Interviewer: The target is an HTH-like domain-containing protein from Alphaproteobacteria: MAFEALVLGLRELHSEAPKGEKVTAIHLFGIRYSAELSTFTMSDLSKIAENAGLSPKYGTEIRKMVRLSRYVEEKIK

The starting nanobody, numbered sequentially along its chain, is: DVQLVESGGGLVQPGGSLRLSCAASESLARYPMMAWYRQGPGEQRELVAVILGERITAYADSVKGRFTISRDNAKNMVYLLMSNLRPEDTAVYYCNRWNGTPWGQGTQVTVSS

Co-folded model of the target and the binder:
């Protein structure tokens, strides 16, 4: 249930991102939803990316951004 | 810690409707994922519905098409509109952020003929 919502959240951020900012949107996803994403395994993060229609390799990028969120926060929501 | 007060439960006949409310002690804008849970007699608390942001929702299969989660961040409220209620929906209902603590007291929903 939370997994499904996060897949849709990733699709929304990615689809709405300007050209040239598609990867930035994936990074923003990891920062914005870091609390929720921190409860998931690396395998689940890869599946979230895949189910959002993206390469499962972006699971690693999401995890990096969840870790980075300990030190940074989103300026604009 | 955010404090949560659930309300709107009651006794209702099968096929009936109820709207549950959840009032938060602080801005819900800080909590992207909010959820409703329920706990039936002798059961573990189970996830019923989630909302991510204001419009992305997901539901347990047992309630799909009958329950609607929504939120109003300006009023710090989360809602659960329950329709076509069944006896198996009888439970104490709780709201919380995803994987959050503490829990409120919940609101009892009883569906009986």
């Amino acid at each position: 249930m939370a997994f499904e919502a996060l897949v849709l959240g990733l699709r929304e951020l990615h689809s709405e991102a300007p050209k040239g900012e598609k990867v930035t949107a994936i990074h923003l996803f990891g920062i914005r939803y870091s609390a929720e994403l921190s409860t998931f395994t690396m395998s689940d993060l890869s599946k979230i990316a895949e189910n959002a229609g993206l390469s499962p390799k972006y699971g690693t990028e999401i995890r990096k951004m969840v870790r980075l969120s300990r030190y940074v926060e989103e300026k604009i929501k | 810690d955010v404090q949560l007060v659930e309300s709107g439960g009651g006794l209702v006949q099968p096929g009936g409707s109820l709207r549950l409310s959840c009032a938060a002690s602080e801005s819900l804008a800080r909590y992207p994922m909010m959820a409703w849970y329920r706990q039936g007699p002798g059961e573990q608390r189970e996830l019923v519905a989630v909302i991510l942001g204001e419009r992305i929702t997901a539901y347990a299969d047992s309630v799909k098409g009958r329950f609607t989660i929504s939120r109003d961040n300006a009023k710090n409220m989360v809602y659960l509109l329950m329709s076509n209620l069944r006896p198996e929906d009888t439970a104490v209902y709780y709201c919380n952020r995803w994987n959050g603590t503490p829990w409120g007291q919940g609101t009892q929903v009883t569906v009986s003929s």

Designer: All structures and outcomes here are computed predictions, not measurements.

Interviewer: Would a mutant with L52→P and I56→L, both in the binder's CDR2, be a stronger or weaker candidate?

Designer: Much weaker, by prediction. Originally, L52 rests against the target's A5, L6 and Y33, and I56 against its A5 and L8. The mutant has no reliable placement. Proline may distort the loop, but either change could be responsible.

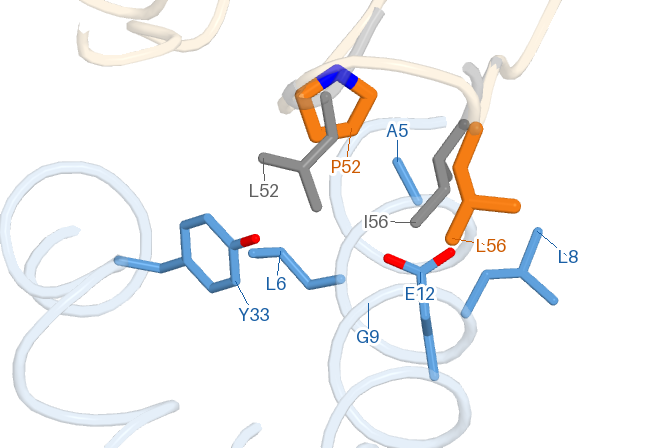
L52→P and I56→L overlaid on the earlier pose near target A5, L6, L8 and Y33, with old side chains gray, new ones orange and target residues blue. These views use one predicted model apiece and draw its polar contacts as dashes; the description keeps to bonds found in a majority of the models.

Interviewer: Does L52→P with I56→V favour binding or disfavour it?

Designer: It strongly disfavours predicted binding, again leaving the pose uncertain. Valine keeps isoleucine's branching, so suspicion falls on the shared proline, though it isn't tested alone.

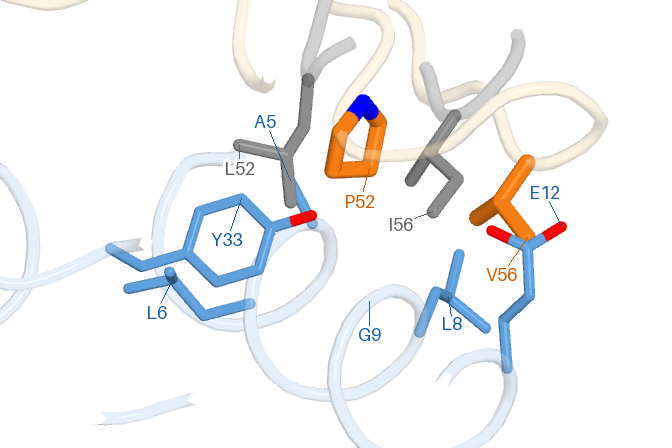
L52→P and I56→V near target A5, L6, L8 and Y33.

Interviewer: Could P32→L in CDR1 with Y59→F in CDR2 give a tighter hold?

Designer: No, a looser one is predicted. Binder P32 lies against the target's Y33 and E36; leucine keeps Y33 but trades E36 for R32, which may be a poor exchange. Either residue at 59 only grazes target M1.

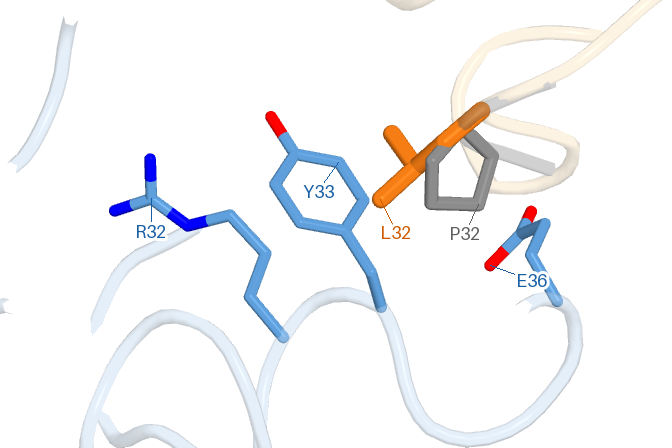
P32→L beside target R32, Y33 and E36.

Interviewer: How does P32→L with Y59→D change binding?

Designer: It erodes predicted binding severely. The leucine makes the same trade, so aspartate appears less suitable than phenylalanine at 59. Its faint contact with target M1 doesn't explain why.

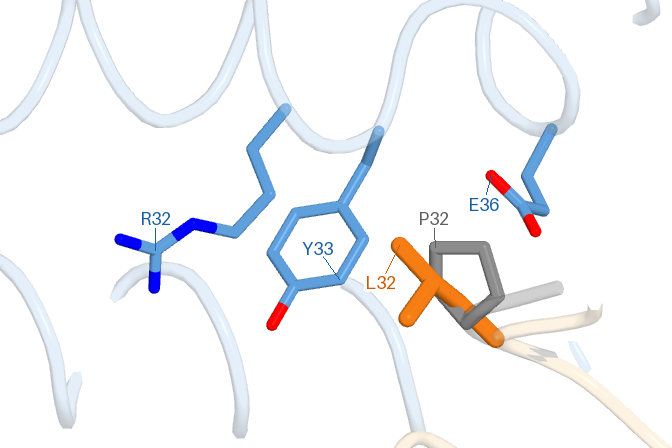
P32→L, from the Y59→D mutant, beside target R32, Y33 and E36.

Interviewer: Is a mutant with L52→Y and, in CDR3, W98→V stronger or weaker?

Designer: Far weaker in the prediction, with no dependable pose. Binder W98 normally lies against the target's A2 and E36 and hydrogen-bonds to T39. Valine is too small to replace that ring, while tyrosine may crowd position 52; their effects can't be separated.

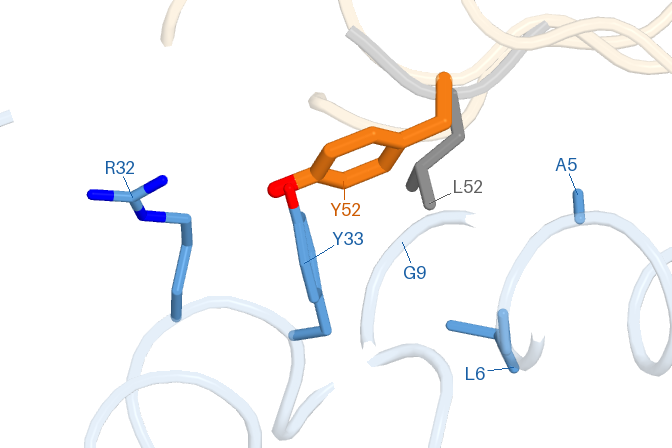
L52→Y overlaid on the earlier pose near target A5, L6 and Y33.

Interviewer: Does L52→I alone favour binding?

Designer: It heavily disfavours it in the model, and the placement becomes uncertain. Isoleucine matches leucine's size and hydrophobicity but branches nearer the backbone, which suggests that shape matters against the target's A5, L6 and Y33.

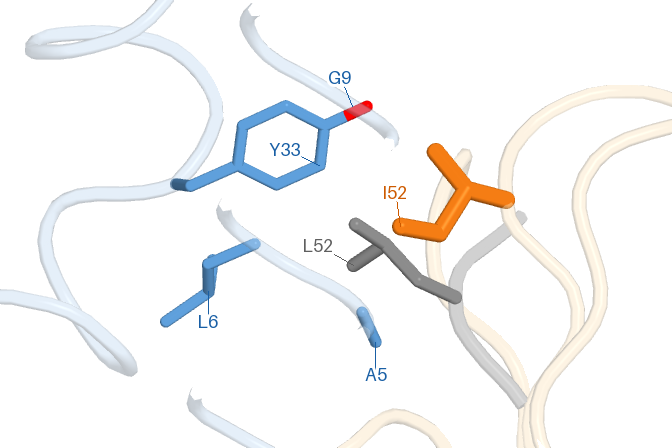
L52→I near target A5, L6 and Y33.

Interviewer: Could W98→Q tighten the hold?

Designer: No, the modelled hold is looser. Glutamine only brushes the target's A2 and E36, and the hydrogen bond to T39 goes. Being able to donate a hydrogen bond is apparently insufficient without tryptophan's broad ring.

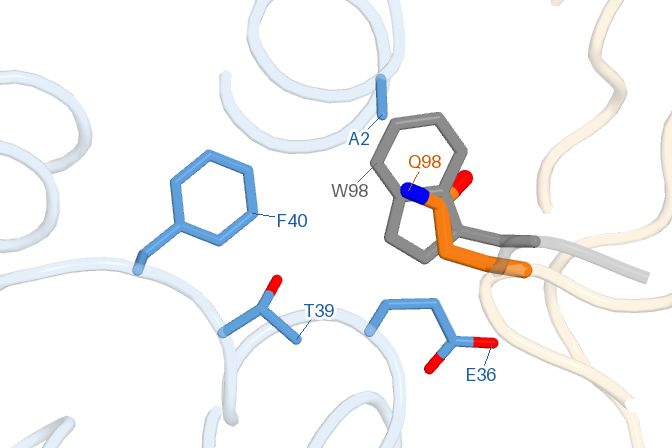
W98→Q near target A2, E36 and T39.

Interviewer: What do L52→F and Y59→G do to binding?

Designer: They erode predicted binding sharply, and no trustworthy pose emerges. Phenylalanine may not fit leucine's spot against target A5, L6 and Y33, or glycine may loosen the binder's backbone.

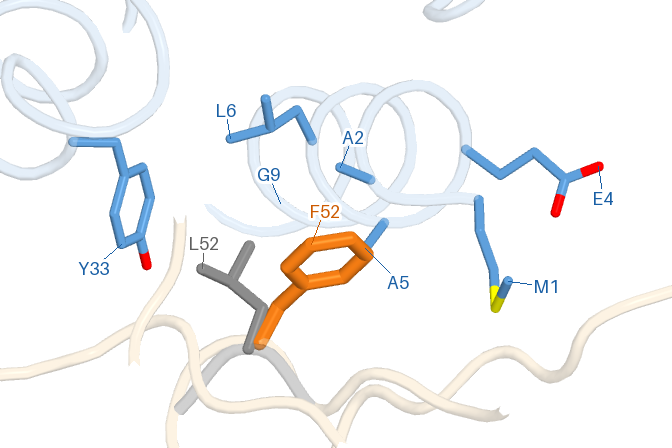
L52→F overlaid on the earlier pose near target A5, L6 and Y33.

Interviewer: Would I56→M make a stronger or weaker candidate?

Designer: A weaker one, by prediction. Methionine keeps the target's L8 but leaves A5 for G9 and E12, and binder A58 picks up target E4. Despite the new contacts, a compact side chain against A5 seems preferable.

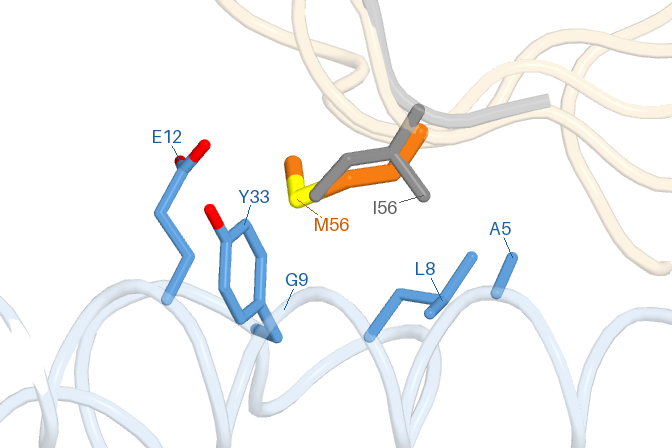
I56→M near target A5, L8, G9 and E12.

Interviewer: Does R55→H with Y59→L, both in CDR2, favour or disfavour binding?

Designer: It favours predicted binding, and this mutant becomes the current lead. Arginine's salt bridges to the target's E12 and E16 give way to histidine's hydrogen bond to E12, while position 59 still skims target M1. Exposed salt bridges can be worth little, but the contacts don't reveal which change helps.

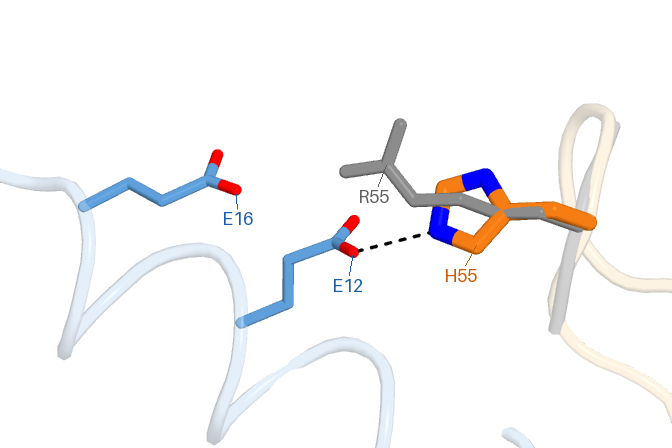
R55→H beside target E12 and E16.

Interviewer: Could H55→R with W98→K tighten the current lead's hold?

Designer: No, a far looser hold is predicted, without a credible pose. Arginine at 55 is compatible with the starting pose, so I suspect the lysine. Its charge might suit the target's E36, but it lacks tryptophan's flat packing surface.

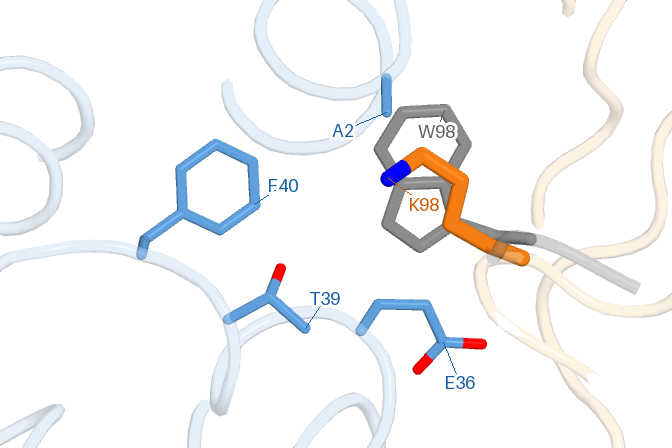
W98→K near target A2, E36 and T39.

Interviewer: How do I56→Y and L59→M affect binding?

Designer: They erode it greatly in the model. Tyrosine keeps target L8 but leaves A5 for G9 and E12, as methionine does there, and binder H55 loses its hydrogen bond to E12. Position 59 stays marginal, so the bulky ring is the likelier cause.

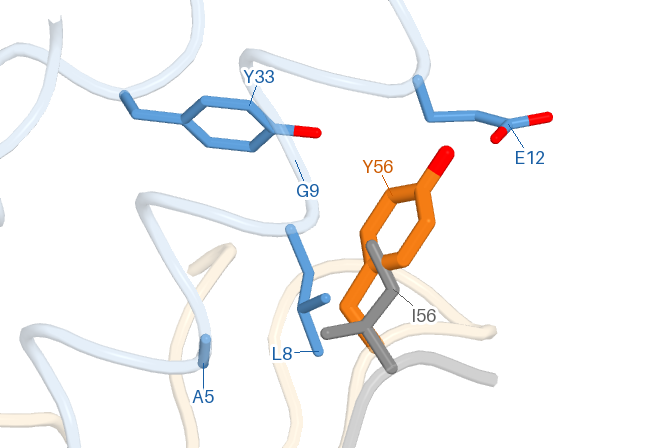
I56→Y near target A5, L8, G9 and E12.

Interviewer: Is L52→F on its own a stronger or weaker candidate?

Designer: Much weaker than the current lead, by prediction, with no convincing placement. This change needs no help from glycine at 59 to upset the pose. Hydrophobicity alone apparently can't satisfy the target's A5, L6 and Y33.

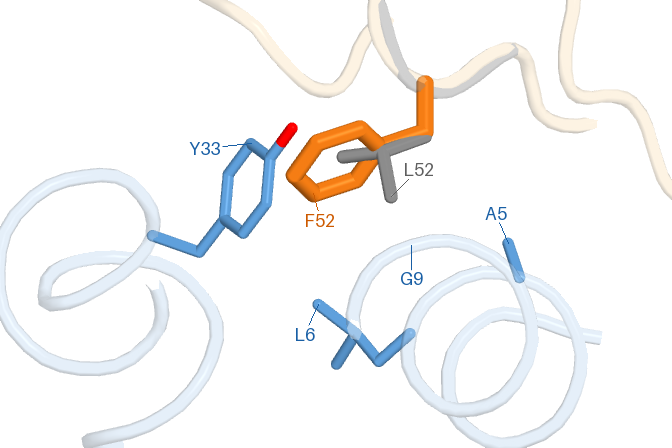
L52→F overlaid on the earlier pose beside target A5, L6 and Y33.

Interviewer: Does P32→H favour binding or disfavour it?

Designer: It favours it in the prediction, and joins H55 and L59 in the current lead. Histidine keeps the target's Y33, adds R32, and replaces packing against E36 with a backbone hydrogen bond. Leucine also reaches R32 but lacks that bond, so keeping E36 engaged may be what matters.

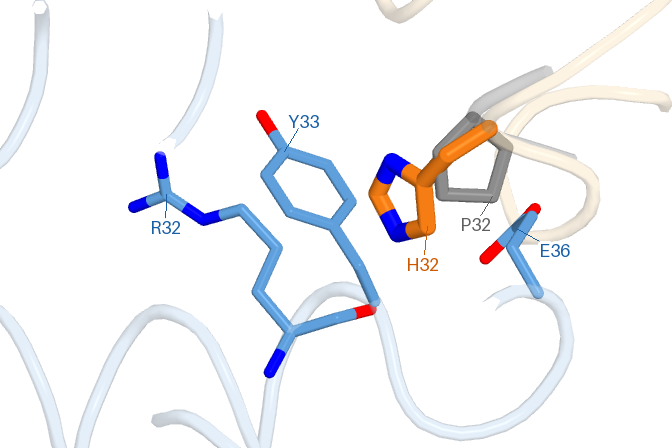
P32→H beside target R32, Y33 and E36.

Interviewer: Could L52→H give a tighter hold?

Designer: No, a much looser one is predicted, and the pose is unresolved. A flat, polar ring probably matches the target's largely nonpolar A5, L6 and Y33 patch poorly.

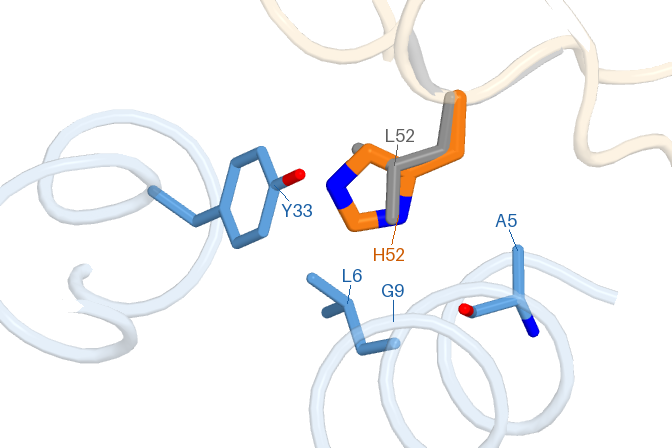
L52→H overlaid on the earlier pose near target A5, L6 and Y33.

Interviewer: What does Y31→V, in CDR1, do to binding?

Designer: It leaves predicted binding about as it is, and isn't kept. Both residues scarcely reach the target's E36, so the ring presumably contributes little.

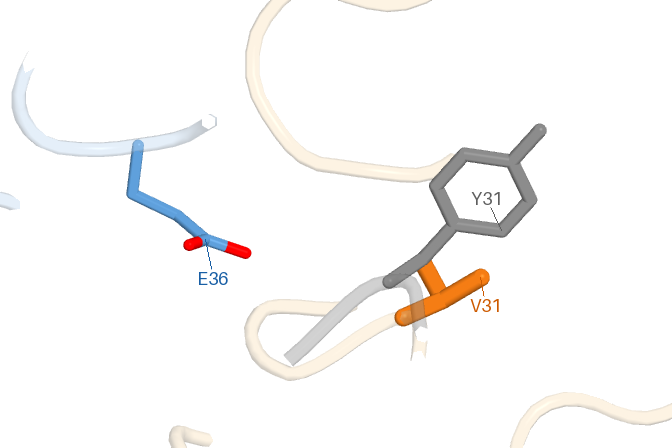
Y31→V near target E36.

Interviewer: Would A58→V, in CDR2, be stronger or weaker?

Designer: Stronger, the prediction says, so it is kept. Alanine meets only the target's M1, whereas valine also reaches E4 and A5. Binder A60 loses its contact with M1, but the added methyl groups seem to compensate by filling space along the helix.

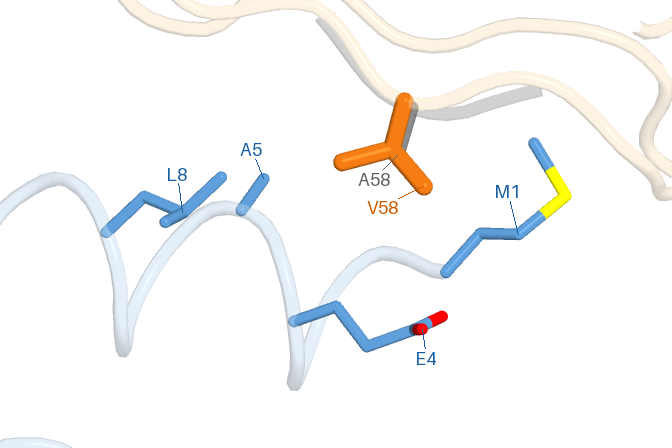
A58→V beside target M1, E4 and A5.

Interviewer: Which design is best overall?

Designer: The one carrying P32→H, R55→H, A58→V and Y59→L. It has a confidently modelled interface and is predicted to bind far better than the start: DVQLVESGGGLVQPGGSLRLSCAASESLARYHMMAWYRQGPGEQRELVAVILGEHITVLADSVKGRFTISRDNAKNMVYLLMSNLRPEDTAVYYCNRWNGTPWGQGTQVTVSS

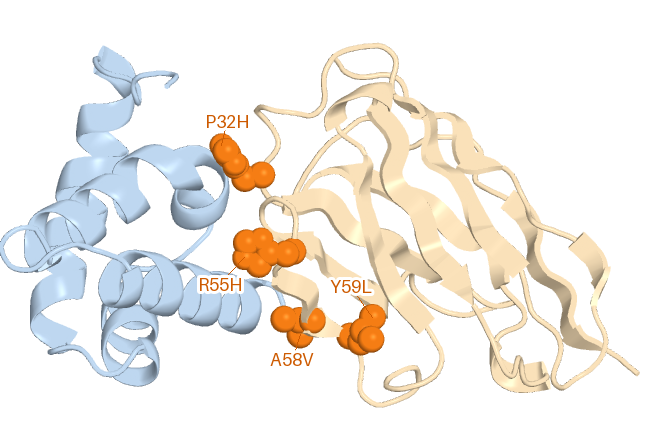
The final complex, with the target pale blue, the binder pale orange and side chains differing from the start as orange spheres.

Interviewer: What does this target want from a binder?

Designer: The predictions favour closely fitted hydrophobic side chains along the target's first helix. That means binder L52 against A5, L6 and Y33, I56 against A5 and L8, and V58 against M1, E4 and A5. Binder L47 and V50 also cover target M1, and binder M33 packs against A2 and L6 while making a backbone hydrogen bond to E36, though these three are never varied.

Around that patch, they favour rings that also form hydrogen bonds: binder H32 to the target's E36 through a backbone interaction, and W98 to T39, with N99 packing alongside. Binder H55 bonding to target E12 is favoured too, but only shown together with L59.

They argue against replacing L52, even with isoleucine, against longer or bulkier residues at 56, against giving up tryptophan at 98, and probably against aspartate at 59.